# Side-chain changes in a minibinder against ribosomal protein uS15

An arginine flanked by hydrophobic side chains and further arginines marked the centre of the site on the target, small ribosomal subunit protein uS15 from Methanobrevibacter smithii. All structures and changes in binding described here were computed, not measured.

Target sequence: MARPEWVTYSDEEIEEMILKFNKEGKSTSEIGIILRDQYGIPSVKEVTGERITQILKRNDQAGKYPEDLMNLIKRAVNIRDHLAENPKDLHSKRGLTIIESRIRRLASYYVNEGALPEGWRYNPKEAALLVK

Starting binder sequence: HLSKEEILTIMIEAIEDLLDIVNNAQDIGEEYNPDDEDDEKRIDEILDKLMDIQIELLKLKKKAREALIEAKAAQ

In silico complex, binder last:
């Protein structure tokens, strides 16, 4: 995503502002307006690569996941990052397929046991946000 | 003589050790580079069964933990 040149805040500073305003009771819509109007941040998604809701969800769920599941997700994110730079590495692509199957089966078990919220699903796009 | 609590604790620790072994076998097996489609199907079946075993071990650990909670509550 292209970062506008006039945005001087780091991704971490923007995230801290989002978390602060959320704790003050602001809705995600209100936070977006505040960041745009008061801080010159036109779109959190375009600047950081994440939506406000994704940032809040990731921070709310930090430390709540079973460690074995989180370890598999970290491996999958690393392999996806590698494949973004090496798209013809069929060996790593096969390894990713296997790991994501393990993630889905393990997550299904934990949902049934109550260790994960009902309806939780592994989403590769959101996975990087969970491990950060 | 071991108490119910001591027996269950030892059993849970043994199940956790088995989970570590099964996870390591899966991690290593994921690096297997198959020669052809028949070899790929064979390693995929092995890895699938290892995942079945992991899930069953997790279920057994949960049952043992439930029994441990009950044994402690009976004190």
């Amino acid at each position: 995503m292209a970062r506008p040149e006039w945005v001087t805040y780091s991704d971490e500073e923007i995230e801290e502002m989002i978390l602060k305003f959320n704790k003050e009771g602001k809705s995600t819509s209100e936070i977006g307006i505040i960041l745009r109007d008061q801080y010159g941040i036109p779109s959190v998604k375009e600047v950081t690569g994440e939506r406000i809701t994704q940032i809040l969800k990731r921070n709310d769920q930090a430390g709540k996941y079973p460690e074995d599941l989180m370890n598999l997700i970290k491996r999958a994110v690393n392999i996806r990052d590698h494949l973004a730079e090496n798209p013809k590495d069929l060996h790593s692509k096969r390894g990713l397929t296997i790991i994501e199957s393990r993630i889905r089966r393990l997550a299904s078990y934990y949902v049934n046991e109550g260790a994960l919220p009902e309806g939780w699903r592994y989403n590769p796009k959101e996975a990087a946000l969970l491990v950060k | 003589h071991l108490s119910k609590e001591e027996i269950l604790t030892i059993m849970i620790e043994a199940i956790e050790d088995l989970l570590d072994i099964v996870n390591n076998a899966q991690d290593i097996g994921e690096e297997y580079n198959p020669d052809d489609e028949d070899d790929e199907k064979r390693i995929d079946e092995i890895l699938d069964k290892l995942m079945d075993i992991q899930i069953e071990l997790l279920k057994l650990k949960k049952k043992a933990r439930e029994a441990l909670i009950e044994a402690k509550a009976a004190q």

The 75-residue binder comprised two helices joined by a loop. Its Asp27 and Glu30 formed salt bridges with that central arginine, target Arg102, and with target Arg75. Binder Glu40 and Asp44 paired with target Arg94, and binder Asp48 and Asp52 with target Arg105. A script chose the mutations, and each variant was compared with the parent sequence, meaning the best design at that point.

1. The Gln26→Leu/Glu30→Leu/Pro34→Gly/Glu40→Ile change seemed to hurt predicted binding. In the first helix, Leu30 retained contact with target Ile98 and Ile99 but gave up the salt bridges to target Arg75 and Arg102. Gly34 and Ile40 largely withdrew from target Arg94. The lost charge pairing may have outweighed new hydrogen bonds elsewhere.

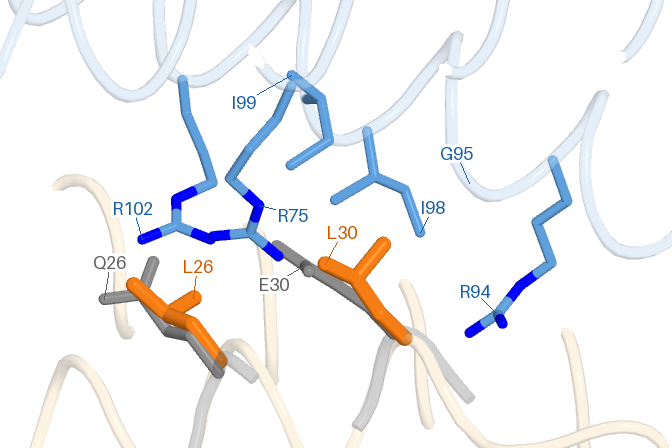
Glu30→Leu and Gln26→Leu, with old side chains in gray, new ones in orange, and target residues including Ile98, Ile99 and Arg102 in blue. Each close-up shows one of several predicted models, with close polar atoms joined by dashes; only those that persist from model to model count as bonds in the text.

2. With Asp27→Trp/Asn33→Thr/Glu40→Tyr in place, modelled binding was weaker than for the parent sequence. Trp27 only grazed target Arg75, whereas aspartate had paired with both it and Arg102. Thr33 and Tyr40 settled against target His91, but apparently did not make up for the acidic groups removed.

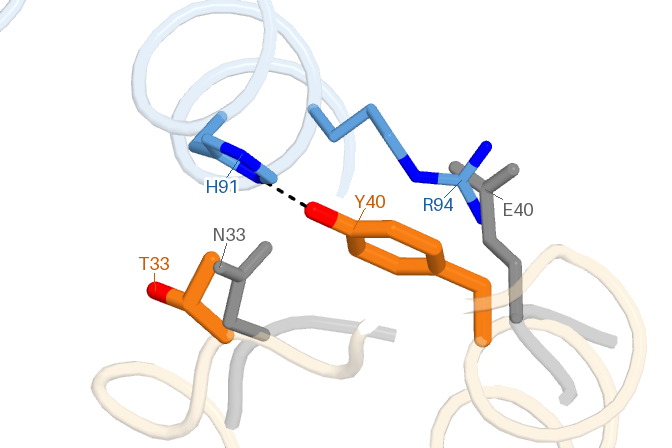
Glu40→Tyr and Asn33→Thr beside target His91 and Arg94.

3. When Asn33→Asp/Pro34→Asp/Asp48→Lys/Ala71→Val was introduced, the computed verdict was no change. In the loop, Asp33 met target His91 while Asp34 left target Arg94. Lys48 lost the salt bridge to target Arg105, and Val71 made no lasting contact. New hydrogen bonds from binder Asn23 and Gln26 to target Arg102 may have offset the losses.

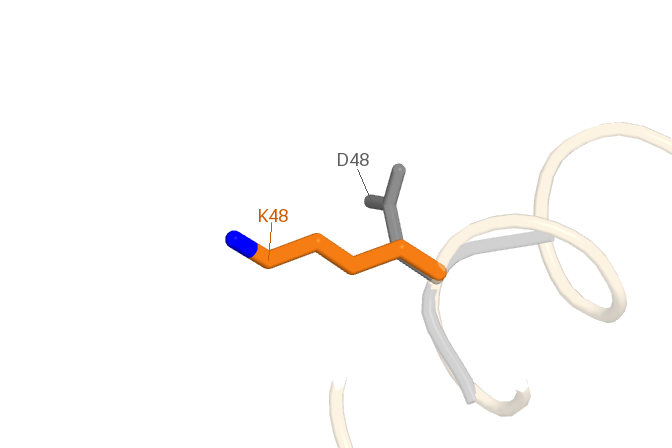
Asp48→Lys, with no target residue near enough to be drawn.

4. Gln26→Leu/Glu40→Ile/Glu56→Lys against the parent sequence was a predicted tie. Leu26 lay against target Arg102 as glutamine had, and position 56 stayed out of the interface. Ile40 surrendered the salt bridge to target Arg94, suggesting that this pairing was dispensable or that new hydrogen bonds from binder Gly29 and Asn33 compensated.

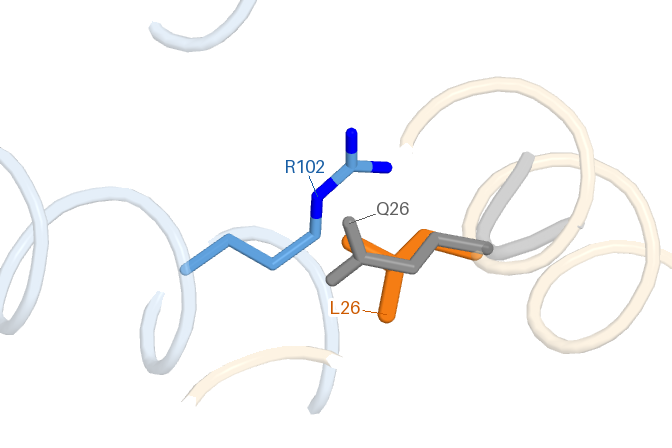
Gln26→Leu beside target Arg102.

5. The prediction was that Glu30→Leu/Glu31→Asp/Pro34→Gly/Gln54→Arg weakened binding. Arg54, in the second helix, gained a salt bridge to target Asp68, while Asp31 remained at the fringe of target His91. As in variant 1, Leu30 lost its arginine partners and Gly34 left target Arg94. Glycine may also have loosened the loop, although these effects were not separated.

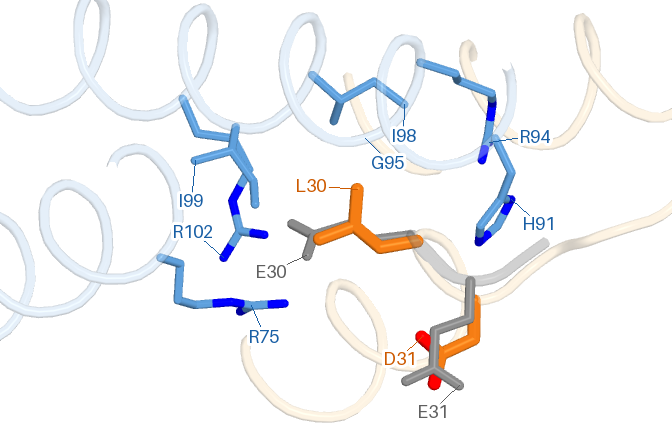
Glu30→Leu and Glu31→Asp among target Arg75, His91, Ile98, Ile99 and Arg102.

6. The Ile7→Ala/Asp27→Asn/Glu30→Val change appeared to help predicted binding slightly. Asn27 held target Arg75 and Arg102 through hydrogen bonds in place of salt bridges, and Val30 nestled against target Gly95, Ile98 and Ile99, a patch plausibly suited to a compact hydrophobic group. Binder Asn23 and Gln26 also gained hydrogen bonds to target Arg102. Ala7 lay outside the interface. This variant became the parent sequence.

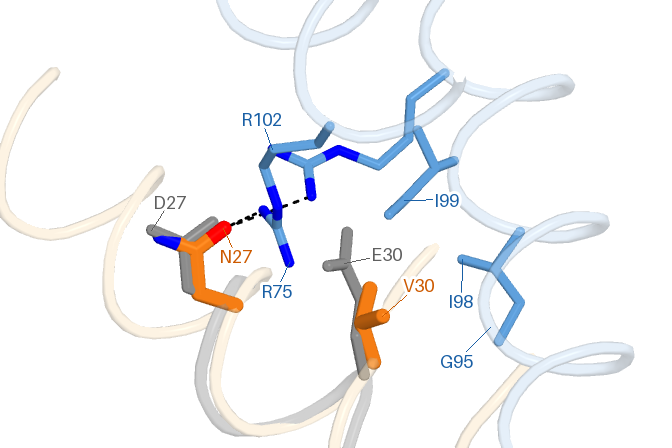
Glu30→Val and Asp27→Asn with target Arg75, Gly95, Ile98, Ile99 and Arg102.

7. With Glu40→Lys/Asp44→Asn/Leu47→Ile in place, computed binding was about the same as for the parent sequence. The start of the second helix lost its salt bridges to target Arg94, but Asn44 supplied a hydrogen bond, and Ile47 preserved the contact with target Ile98. A neutral polar partner seemed adequate for this arginine. The mutations were not adopted at this step.

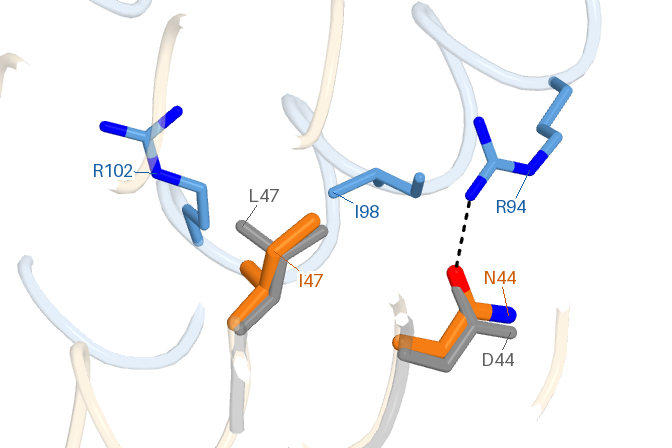
Asp44→Asn and Leu47→Ile near target Arg94, Ile98 and Arg102.

8. When Asn23→Gln/Gln26→Leu/Pro34→Gly/Gln54→Leu was introduced, the predicted result was a large impairment. Gln23 hydrogen-bonded to target Asp68 instead of Arg102, Gly34 left target Arg94, and Leu54 scarcely reached target Leu106. Binder Asn27 also lost its bond to target Arg102, and binder Val30 slipped off target Gly95 and Ile98, suggesting a poorly seated first helix.

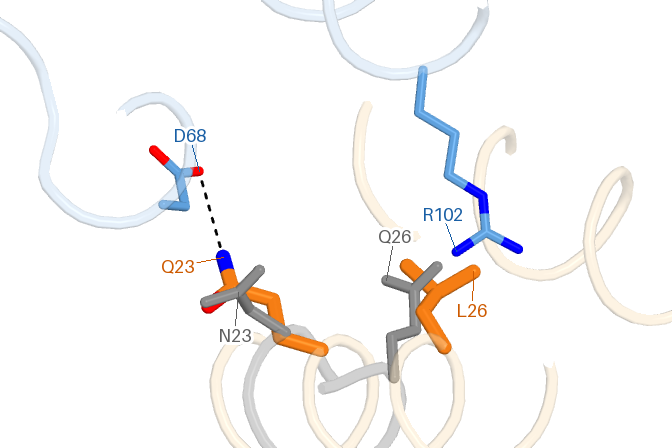
Gln26→Leu and Asn23→Gln with target Asp68 and Arg102.

9. Comparing Glu31→Asp/Asn33→Pro/Gln54→Tyr with the parent sequence gave the predicted advantage to the variant. Where glutamine had only brushed target Asp68 and Leu106, Tyr54 rested against both and hydrogen-bonded to the aspartate, a natural role for a ring tipped with a hydroxyl. Asp31 formed a salt bridge with target Arg75, and Pro33 leaned on target His91. Any of these could have contributed, and all three mutations were carried forward.

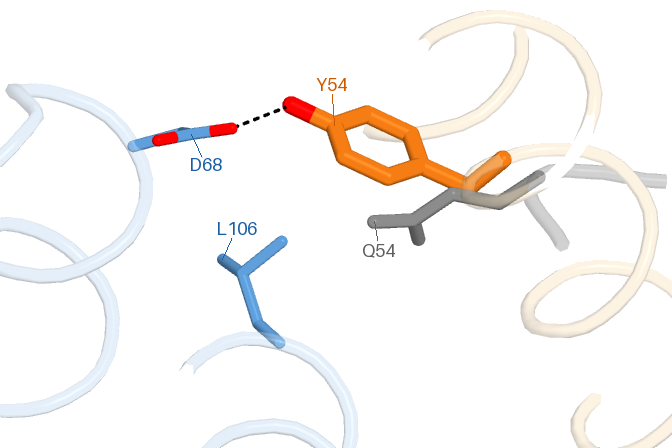
Gln54→Tyr beside target Asp68 and Leu106.

10. Asp44→Gln/Asp48→Gln/Leu58→Ile was predicted to weaken binding. Gln44 lost target Arg94, and Gln48 reduced the salt bridge with target Arg105 to a hydrogen bond. Ile58 still touched target Tyr109 but lacked the earlier backbone hydrogen bond. Binder Met51 and Ile55 also parted from target Leu106, so the cost was probably spread along the second helix.

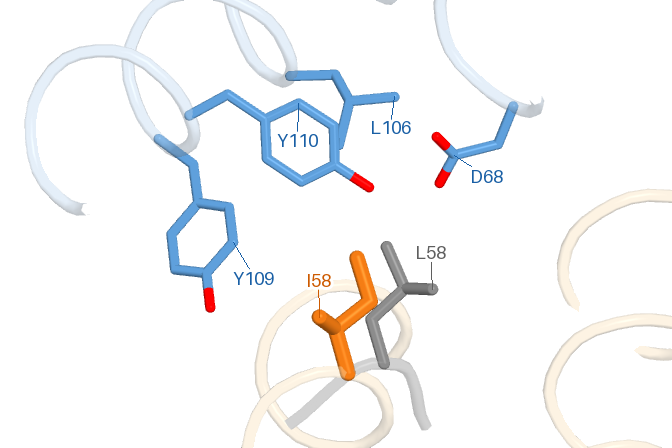
Leu58→Ile with target Asp68, Leu106, Tyr109 and Tyr110.

11. The Ala14→Ser/Asn27→Asp/Glu40→Ile/Tyr54→Glu change seemed to hurt modelled binding badly. Glu54 replaced the ring with a negative charge close to target Asp68, a likely source of repulsion. Asp27 regained salt bridges to target Arg75 and Arg102, but binder Asp31 lost its own to the former. Ile40 largely released target Arg94, and Ser14 had no stable partner on the target.

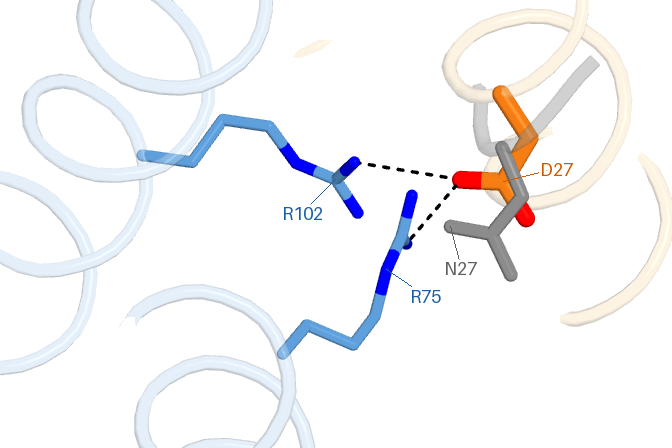
Asn27→Asp beside target Arg75 and Arg102.

12. With Gln26→Tyr/Asp48→Glu/Lys62→Tyr in place, predicted binding was weaker than for the parent sequence. Glu48 kept the salt bridge to target Arg105, whereas Tyr62 forfeited that to target Glu113. Tyr26 reached target Ile98, but its bulk may have disturbed its neighbours, since binder Asn27 lost its bond to target Arg102 and binder Val30 left target Gly95.

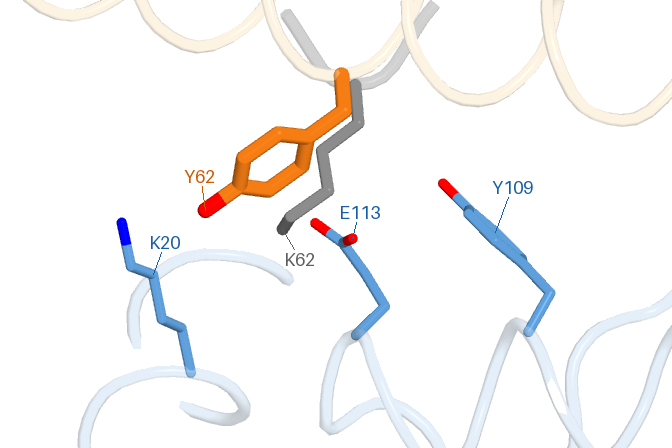
Lys62→Tyr near target Lys20, Tyr109 and Glu113.

13. On introducing Gln26→Glu/Leu47→Tyr/Ala73→Trp, the computed verdict was severe impairment. Glu26 added a salt bridge to target Arg102, Tyr47 stayed on target Ile98, and Trp73 spread over target Asp37 through Gly40. Binder Asn27 and Val30 suffered the same losses as in variant 12, but the contacts did not explain so large a decline.

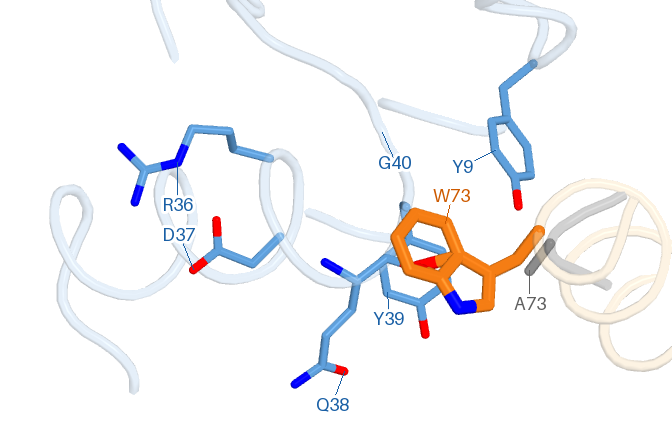
Ala73→Trp with target Tyr9 and Arg36 through Gly40.

14. Setting Glu16→Lys/Glu40→Lys/Asp44→Asn/Leu47→Ile against the parent sequence gave the variant a slight predicted advantage. Lys40 lay along target Arg94, which lost its salt bridges but hydrogen-bonded with binder Asn44 and, through a backbone contact, binder Val30. Ile47 remained on target Ile98. Three of these mutations had been neutral in variant 7, so the gain may have reflected the newer parent sequence or Lys16, although that residue made no persistent target contact. All four were kept.

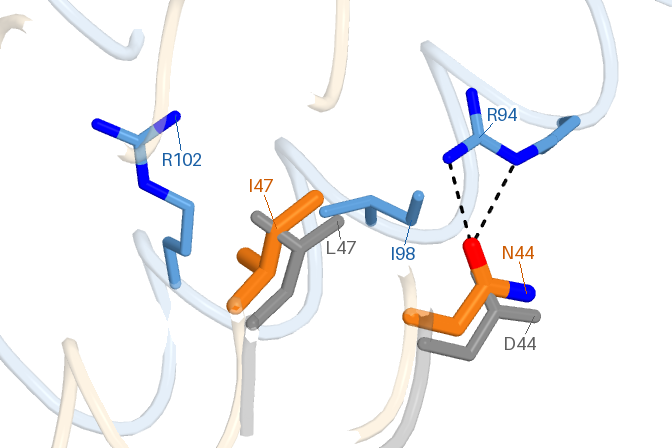
Leu47→Ile and Asp44→Asn with target Arg94, Ile98 and Arg102.

15. The prediction was that Asn27→Asp/Val30→Pro/Tyr54→Gln greatly weakened binding. Gln54 hardly reached target Asp68 and Leu106. Pro30 lost target Ile98 and the backbone bond to target Arg94, and proline may have strained the first helix. Once again, new salt bridges from Asp27 coincided with binder Asp31 losing target Arg75.

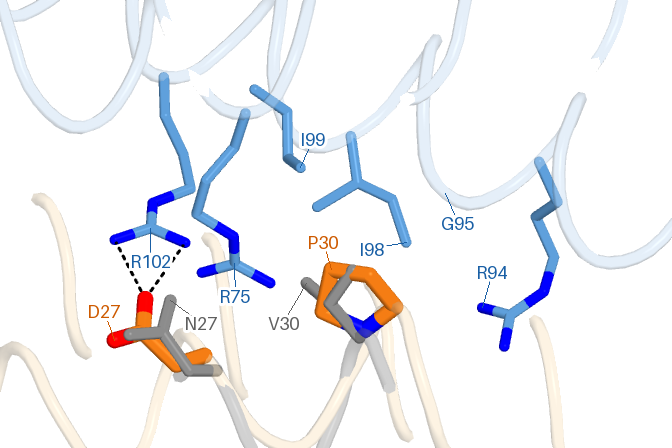
Val30→Pro and Asn27→Asp among target Arg75, Arg94, Gly95, Ile98, Ile99 and Arg102.

16. The Pro33→Val/Lys62→Tyr/Arg65→His/Lys72→Trp change seemed to do nothing to predicted binding. Val33 kept the contact with target His91, and Tyr62 hydrogen-bonded to target Lys20. His65 and Trp72 exchanged salt bridges with target Glu16 and Glu13, respectively, for hydrogen bonds and broader surface contact. The trade was apparently even, and the parent sequence was retained.

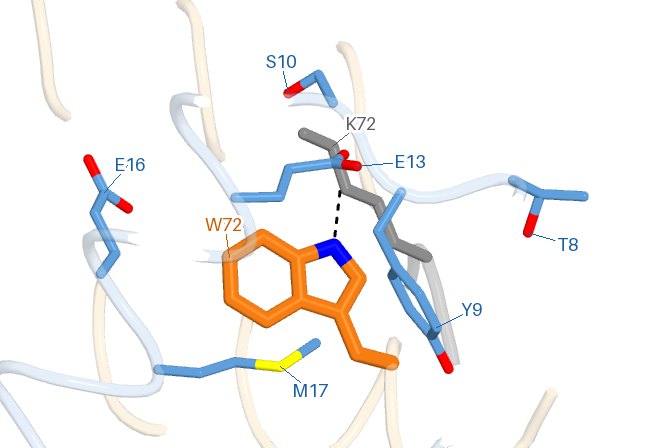
Lys72→Trp near target Tyr9, Glu13, Glu16 and Met17.

17. With Asn27→Asp/Pro33→Asp/Asn44→Tyr/Asp48→Arg in place, modelled binding was far weaker than for the parent sequence. The original residues had engaged target Arg75, His91, Arg94, Arg102 and Arg105. The variant could not be placed reliably on the target, so its contacts offered no explanation. Repulsion between binder Arg48 and target Arg105 was conceivable, but lysine at that position had been tolerated in variant 3.

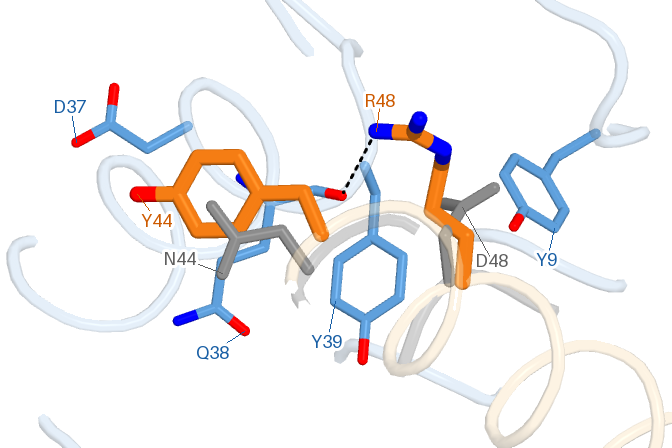
Asp48→Arg and Asn44→Tyr, with the old binder overlaid on the new pose and target Tyr9, Asp37, Gln38 and Tyr39 drawn.

Variant 14 was the best design overall. It combined the mutations of variants 6, 9 and 14, had a confidently modelled interface, and was predicted to bind far better than the starting design.

Final binder sequence: HLSKEEALTIMIEAIKDLLDIVNNAQNIGVDYPPDDEDDKKRINEIIDKLMDIYIELLKLKKKAREALIEAKAAQ

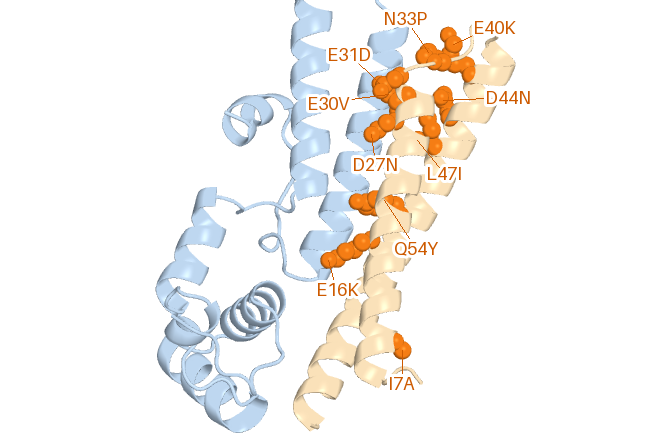
The final complex, with the target in pale blue, the binder in pale orange, and side chains that differ from the start as orange spheres.

Because mutations always came in groups, preferences at single positions remained inferences. In the first helix, the predictions favored neutral amides, Asn23 and Asn27, facing target Arg102, with Asp31 pairing with target Arg75 and a compact Val30 on target Ile98 and Ile99. In the loop, proline or valine at position 33 suited target His91. Target Arg94 did not appear to need an acidic partner when binder Asn44 offered a hydrogen bond.

In the second helix, the favored design laid hydrophobic Ile47, Met51, Ile55 and Leu58 along target Ile98, Leu106 and Tyr109, and kept acidic Asp48 and Asp52 beside target Arg105. Binder Tyr54 provided both a ring for target Leu106 and a hydrogen bond for target Asp68. Farther along, binder Arg65 and Lys72 paired with target Glu16 and Glu13, while binder Ile69 and Ala73 met target Tyr9 and Tyr39.

The predictions disfavored variants that removed Tyr54, restored Asp27, placed leucine or proline at position 30, or put glycine at position 34. Variants with aromatic residues at positions 26, 27, 40, 44, 47, 62, 72 or 73 brought no predicted gain, even where the larger side chain covered more of the target.